How does a binder cover a greasy patch that has charged side chains right beside it? That is the problem posed by this bacterial DnaJ-related protein, whose site mixes aromatic rings and leucines with acidic and basic residues and includes a loop offering hydrogen bonds.

The target sequence is: MKYVDLVKSLEIFGLSDRVTLREIKARHRELVRRHHPDTGEEGDPERIRLINAAYALLREYTDAYRLSFSEEEFYEQNPDERLRMQFEDAPLWGMR

The starting design, a helical minibinder of 86 residues, is: SRRIQLIIEKIQNAARTAKQLKRELREVEEEDAAIRAAEDEDNLTPAQQARQGYLEHRRQQLLRMIRIVEEFYEKGIAKLQELLAQ

Predicted complex (target, then binder):
Amino acid sequence: MKYVDLVKSLEIFGLSDRVTLREIKARHRELVRRHHPDTGEEGDPERIRLINAAYALLREYTDAYRLSFSEEEFYEQNPDERLRMQFEDAPLWGMR
Amino acid sequence: SRRIQLIIEKIQNAARTAKQLKRELREVEEEDAAIRAAEDEDNLTPAQQARQGYLEHRRQQLLRMIRIVEEFYEKGIAKLQELLAQ
């Protein structure tokens, strides 16, 4: 896998370089539906092949990606939980 | 007392945090408005579409954070009043 091919796959999907796996999967379904031969618009088998090849490459990259489950990463991804932890102090506030 | 002083510090921190979050929220909304002011919103580039999605995610996140901090501010004020009445 070369980086230029990864960038081309993101461009085919219309995605930035910071995306979730959920976004990749949703865009794949949308693109396949749009270019499907059964849509009443002329299907594009060449475009479908390109979409599926790009998806396979994005999945190869993401499926091999080692996620961080550290406390630091959790609060970086969930800043509202960080604020809750920062201000929550049951002995100080009581239970009200 | 020490408990009262700690509560005052939490209230002050909550107020400063809310102010910063509201500033960030304004910045997010200003950038989103700039993207929407583009001549043809239906022809946004993939990069503009991705940025718009990020800005909406961030906006919702900031709104939740502001509600959390304001809730703690109000709790702090109420608790302080309770303790000072003892």
């Amino acid at each position: 896998m070369k980086y230029v091919d990864l960038v081309k796959s993101l461009e085919i999907f219309g995605l930035s370089d910071r995306v979730t796996l959920r976004e990749i999967k949703a865009r794949h379904r949308e693109l396949v539906r749009r270019h499907h031969p059964d849509t009443g618009e002329e299907g594009d088998p060449e475009r479908i092949r390109l979409i599926n090849a790009a998806y396979a490459l994005l999945r190869e990259y993401t499926d091999a990606y080692r996620l961080s489950f550290s406390e630091e990463e959790f609060y970086e991804q969930n800043p509202d939980e960080r604020l809750r932890m920062q201000f929550e102090d049951a002995p100080l506030w009581g239970m009200r | 007392s020490r408990r009262i002083q700690l509560i005052i510090e939490k209230i002050q921190n909550a107020a400063r945090t809310a102010k910063q979050l509201k500033r960030e929220l304004r910045e997010v909304e200003e950038e989103d408005a700039a993207i929407r002011a583009a001549e043809d919103e239906d022809n946004l580039t993939p990069a503009q579409q991705a940025r718009q999605g990020y800005l909406e995610h961030r906006r919702q996140q900031l709104l939740r954070m502001i509600r959390i901090v304001e809730e703690f501010y109000e709790k702090g004020i109420a608790k302080l009043q309770e303790l000072l009445a003892q």

All the structures and binding effects here are computed rather than measured, so they may be mistaken. Each design edits the running best, initially the starting sequence, and edits carry forward only when they improve on it.

If the binder carried Thr17Arg and Glu82Ile, would its binding get stronger? No, it is predicted to weaken. Thr17, on the binder's first helix, grazes target Leu83 and Phe87, while Glu82, on the second, makes no lasting contact. The variant has no reliable modelled placement. Arginine may suit those greasy neighbours poorly, but neither edit is tested alone.

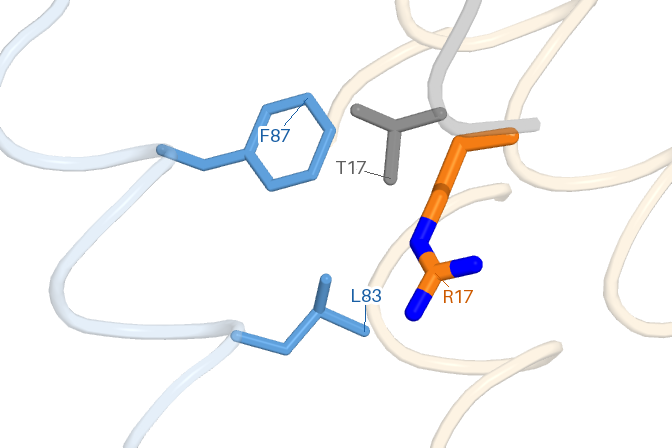
Thr17Arg beside target Leu83 and Phe87, with the old side chain gray, the new one orange and target residues blue. Dashes in these pictures mark polar contacts in a single prediction; the discussion ignores those that don't recur across predictions.

Does Gly76Leu compromise recognition of the target? Yes, the prediction is that it does. Gly76, on the second helix, just brushes target Trp93. Leucine may crowd a spot where glycine leaves room, though the variant's position is too uncertain to show this.

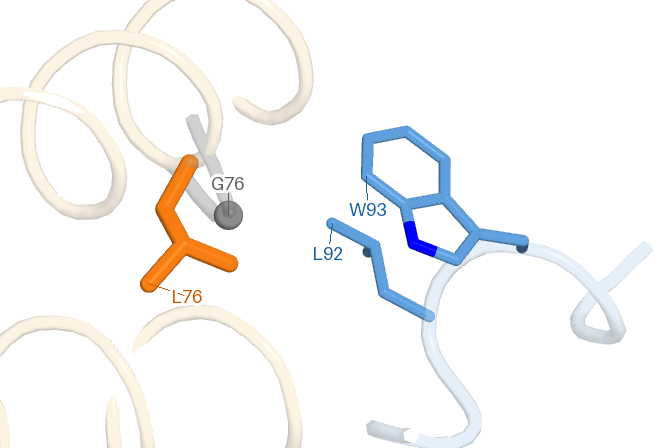
Gly76Leu with target Leu92 and Trp93.

Does Arg58Glu impair binding? No, computed binding is left intact. Neither side chain holds a contact with the target from this second-helix position, which probably explains why reversing the charge matters so little.

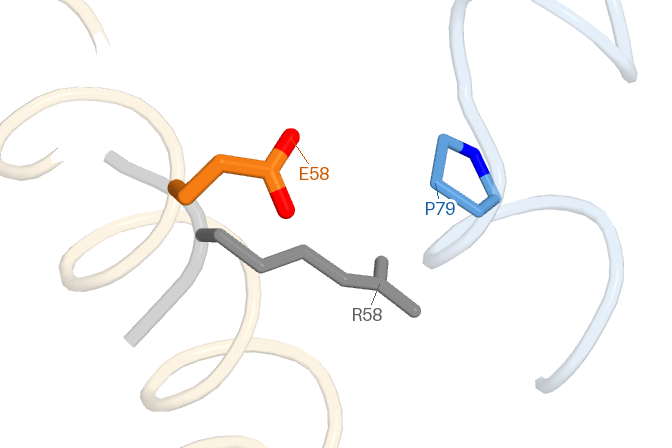
Arg58Glu with target Pro79.

Suppose Asn13Ala and Ile68Glu were introduced. What would happen to binding? It is predicted to weaken. Asn13 rests against target Phe87, and Ile68, on the second helix, against target Asp80 and Arg84. No dependable bound structure emerges for the variant. Glutamate might be repelled by the aspartate, but the loss cannot be assigned to either edit.

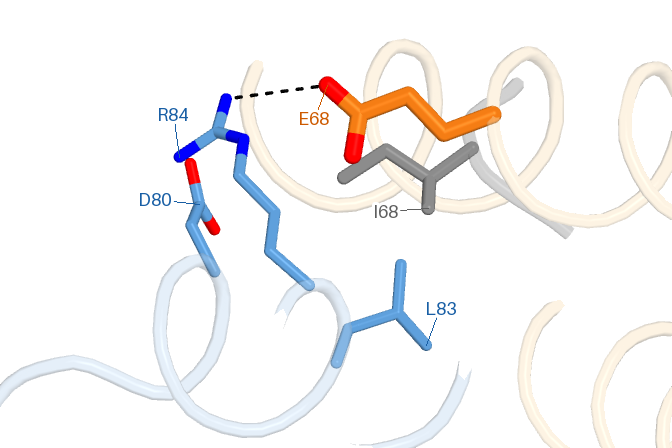
Ile68Glu among target Asp80, Leu83 and Arg84.

Is Leu6Ala expected to increase affinity? No, no change is expected. Leu6, early in the first helix, leans on target Leu92, which alanine hardly reaches. That contact seems dispensable here.

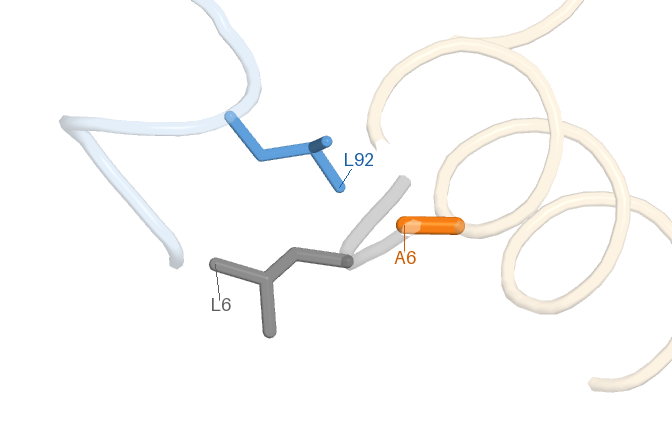
Leu6Ala beside target Leu92.

Gain, loss or no change from Ile68Val? A large predicted gain, and this design becomes the running best. Valine, one carbon smaller, keeps the contacts with target Asp80 and Arg84 and adds Leu83, which binder Val69 largely releases. Binder Arg64 now nestles against its salt-bridge partner, target Asp80. Farther away, binder Gln49 meets target Gly14, and binder Ala50 forms a backbone hydrogen bond with that same glycine. The smaller side chain plausibly lets the whole helix seat better.

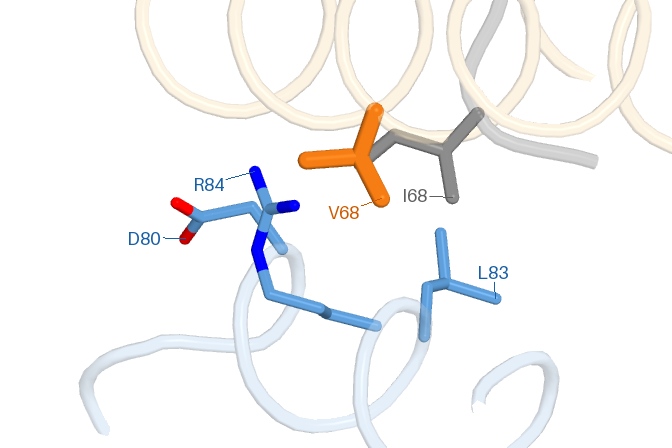
Ile68Val among target Asp80, Leu83 and Arg84.

If the binder carried Lys10Leu, would it bind more strongly? No, modelled binding stays about the same. On the first helix, Lys10 lies against target Leu92 and Trp93 and hydrogen-bonds to the backbone of target Gln86. Leucine keeps the greasy contacts and exchanges the bond for contact with target Phe87, apparently an even trade.

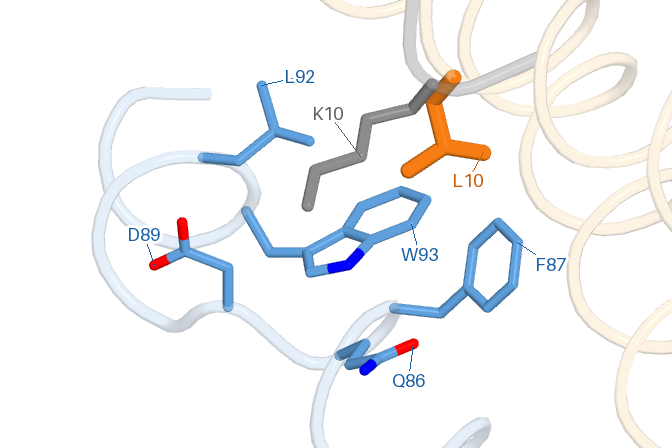
Lys10Leu with target Gln86, Phe87, Leu92 and Trp93.

Does Lys75Arg compromise recognition? No, predicted recognition is unaffected. Both long, positive side chains reach from the second helix to form a salt bridge with target Glu88 and lie against target Trp93.

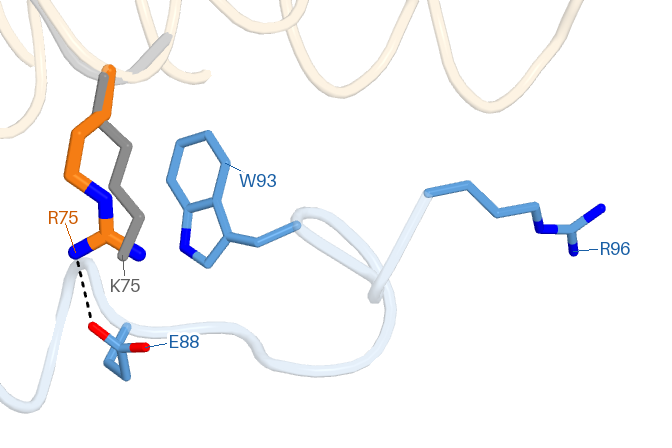
Lys75Arg with target Glu88, Trp93 and Arg96.

Does Val68Asp impair binding? Yes, predicted binding is severely impaired. Valine fits among target Asp80, Leu83 and Arg84, whereas the aspartate variant cannot be placed with confidence. Burying a carboxylate beside another acid is probably costly, which would also fit the earlier loss in the design containing Ile68Glu.

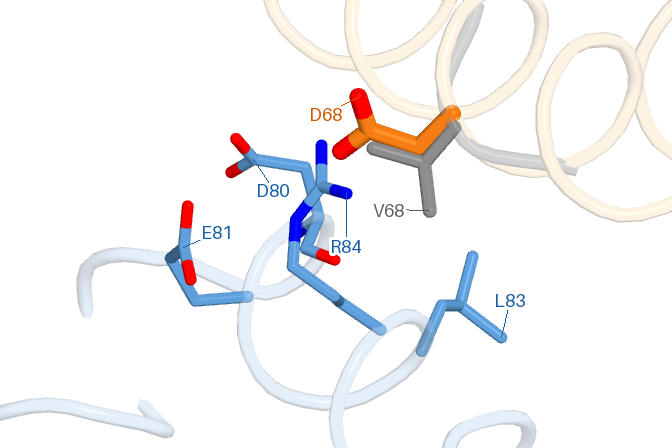
Val68Asp laid onto the earlier design's pose, near target Asp80, Glu81, Leu83 and Arg84.

Suppose Asn13Ile were introduced. How would binding respond? Little change is predicted. Isoleucine sits against target Phe87 just as asparagine does, so a greasier side chain at this first-helix position brings no evident benefit.

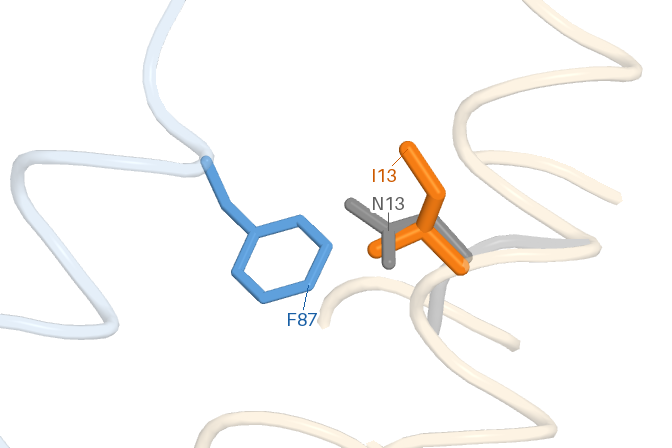
Asn13Ile beside target Phe87.

Are Val69Ser and Phe72Gly expected to increase affinity? No, a decrease is expected. On the second helix, Phe72 spans target Arg84, Phe87, Glu88 and Trp93, while glycine only skims Trp93. Position 69 grazes target Leu83 and Phe87 either way. Binder Arg3 also loses its hydrogen bond to the backbone of target Leu92, and binder Asn13 leaves Phe87. Lost packing or a helix loosened by glycine could contribute, but the edits are not separated.

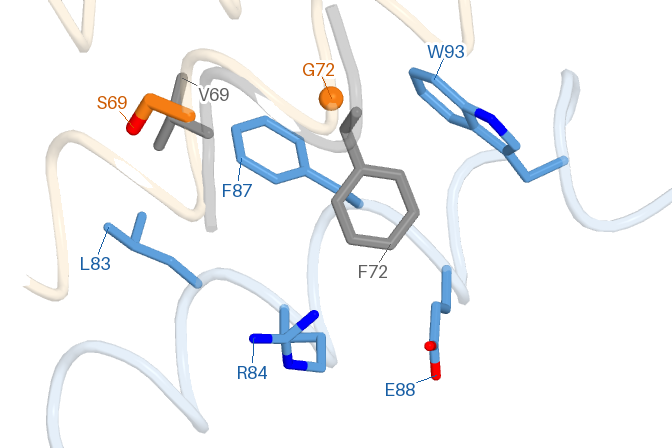
Phe72Gly and Val69Ser with target Leu83, Arg84, Phe87, Glu88 and Trp93.

Gain, loss or no change from Ala14Ile? No predicted change. Both residues touch target Phe87 from the first helix. Binder Lys10 and Val69 gain contact with that ring, but binder Asn13 loses it and Lys10 gives up its hydrogen bond to target Gln86. The shifts seem to cancel.

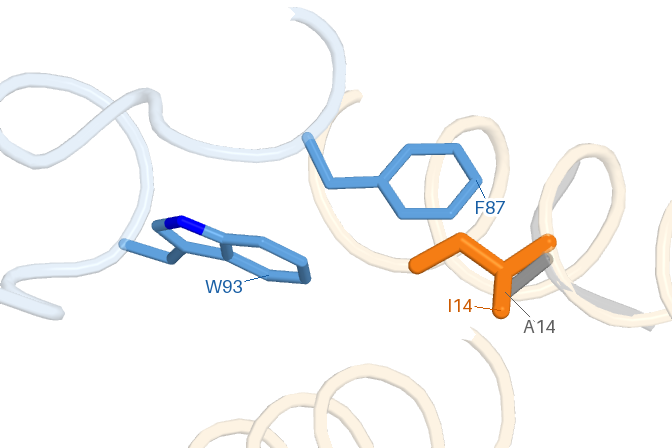
Ala14Ile with target Phe87 and Trp93.

If the binder carried Ala50Ser, would binding strengthen? No, it is computed to weaken instead. Ala50, on the second helix, tucks against target Leu15 and Ser16 while its backbone bonds to target Gly14. Serine gains a hydrogen bond to Ser16 but loses both the backbone bond and Leu15, and binder Leu6 slips off target Leu92. The hydroxyl appears to disturb a close fit against the loop.

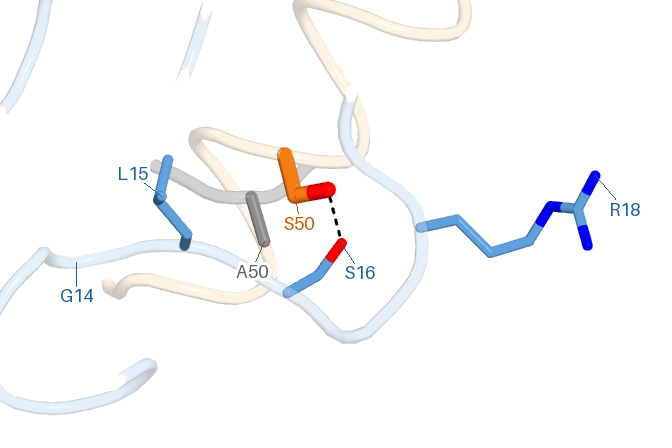
Ala50Ser with target Gly14, Leu15, Ser16 and Arg18.

Do Ile7Ala and Lys10Phe compromise recognition? No, predicted recognition improves, and both join Val68 in the running best. Ala7 still touches target Leu92. Phe10 gives up lysine's hydrogen bond but contacts target Phe87 and Ala90 as well as Leu92 and Trp93. Binder Leu6, Val69 and Lys79 pick up target Pro91, Phe87 and Leu92 respectively, while binder Asn13 loses Phe87 and binder Phe72 loses Trp93. Broader coverage of the greasy patch is a plausible reason, though the credit belongs to the pair.

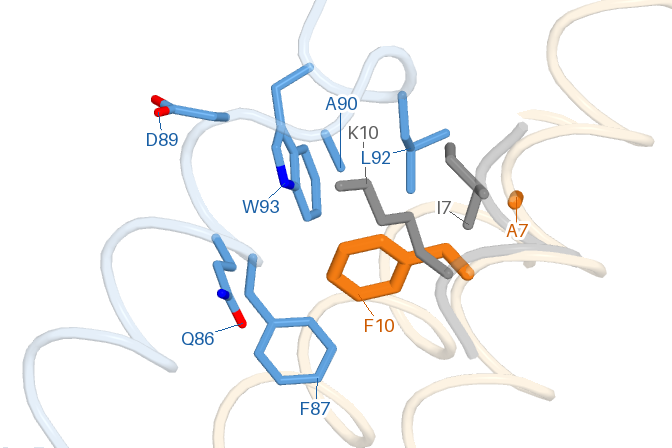
Lys10Phe and Ile7Ala with target Gln86, Phe87, Ala90, Leu92 and Trp93.

Does Phe72Ser impair binding? No, modelled binding holds. Serine keeps the contact with target Phe87 but drops Arg84 and Glu88, and binder Asn13 returns to Phe87. In this background the binder's ring seems unnecessary, which cautions against blaming the earlier Val69Ser and Phe72Gly loss simply on its removal.

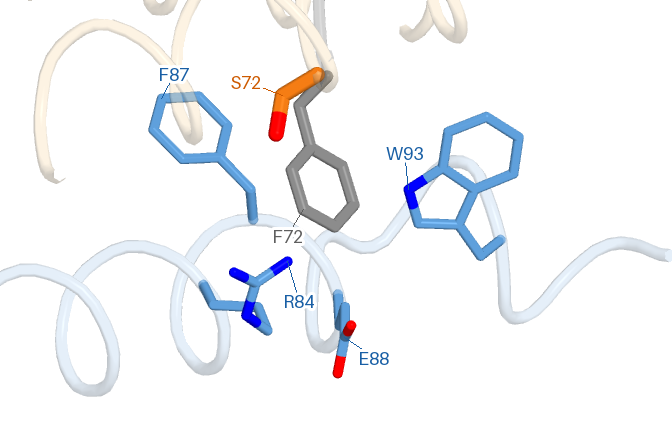
Phe72Ser with target Arg84, Phe87, Glu88 and Trp93.

Suppose Phe10Leu and Val69Ala were introduced. What would binding do? It is predicted to change very little. Leu10 keeps target Phe87, Leu92 and Trp93 but misses Ala90, and Ala69 only brushes Leu83 and Phe87. Binder Leu6, Thr17 and Val68 gain target Met95, Leu83 and Phe87 respectively, while binder Met65 loses Leu83. The neighbours may be compensating for the smaller side chains.

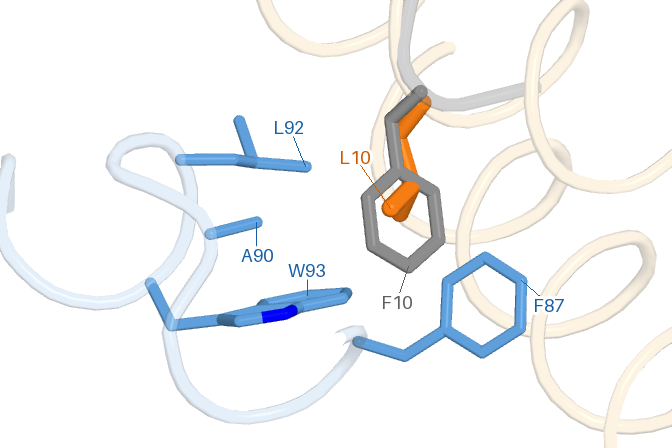
Phe10Leu with target Phe87, Ala90, Leu92 and Trp93.

Is Tyr54Lys expected to increase affinity? Yes, an increase is expected, and the edit enters the running best. Tyrosine at this second-helix position has no persistent target contact, whereas lysine lies against target Ser16. Its flexible chain may fit the loop better. Its charge might also suit nearby target Asp17, although no salt bridge appears.

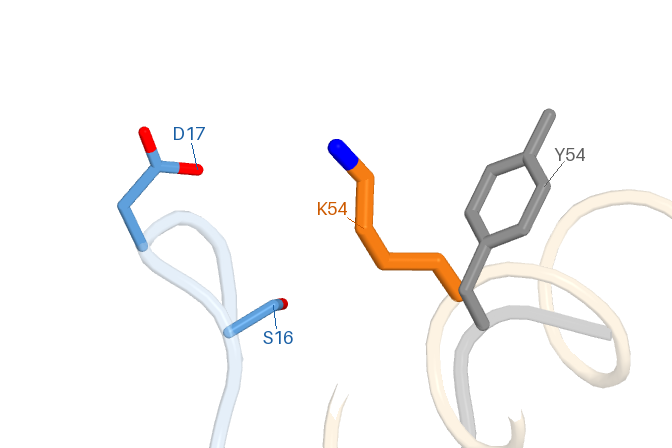
Tyr54Lys with target Ser16 and Asp17.

Gain, loss or no change from Leu6Phe? No change in computed binding. Phenylalanine meets target Pro91 and Leu92 just as leucine does, so the larger side chain finds no new partner.

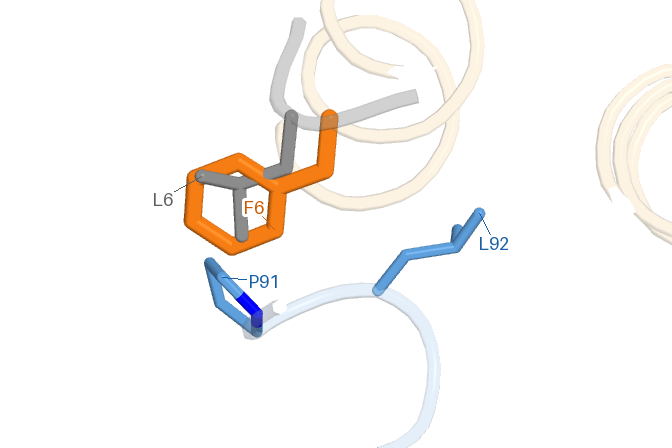
Leu6Phe with target Pro91 and Leu92.

The best design overall carries Ile7Ala, Lys10Phe, Tyr54Lys and Ile68Val, and is predicted to bind far better than the start, with a confidently modelled interface.

Its sequence is: SRRIQLAIEFIQNAARTAKQLKRELREVEEEDAAIRAAEDEDNLTPAQQARQGKLEHRRQQLLRMIRVVEEFYEKGIAKLQELLAQ

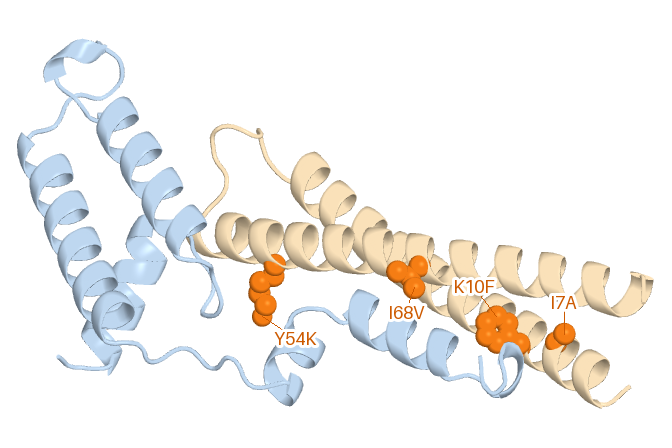
The final complex, with the target pale blue, the binder pale orange and side chains that differ from the start as orange spheres.

So what does this target want from a binder? Most clearly, the predictions favor a compact nonpolar side chain at binder position 68, where valine fits among target Asp80, Leu83 and Arg84. The charges are met from alongside, with binder Arg64 and Glu71 forming salt bridges to Asp80 and Arg84.

Over target Phe87, Leu92 and Trp93, they favor phenylalanine at binder position 10 paired with alanine at 7, though leucine at 10 does about as well alongside Val69Ala. At the target loop from Gly14 to Ser16, they favor alanine at binder position 50, with its backbone hydrogen bond, and lysine at 54.

Binder positions 6, 13, 14, 58, 72 and 75 tolerate the single edits tried. The predictions argue against aspartate at 68, leucine at 76 and serine at 50, and against the pairs Thr17Arg with Glu82Ile, Asn13Ala with Ile68Glu, and Val69Ser with Phe72Gly.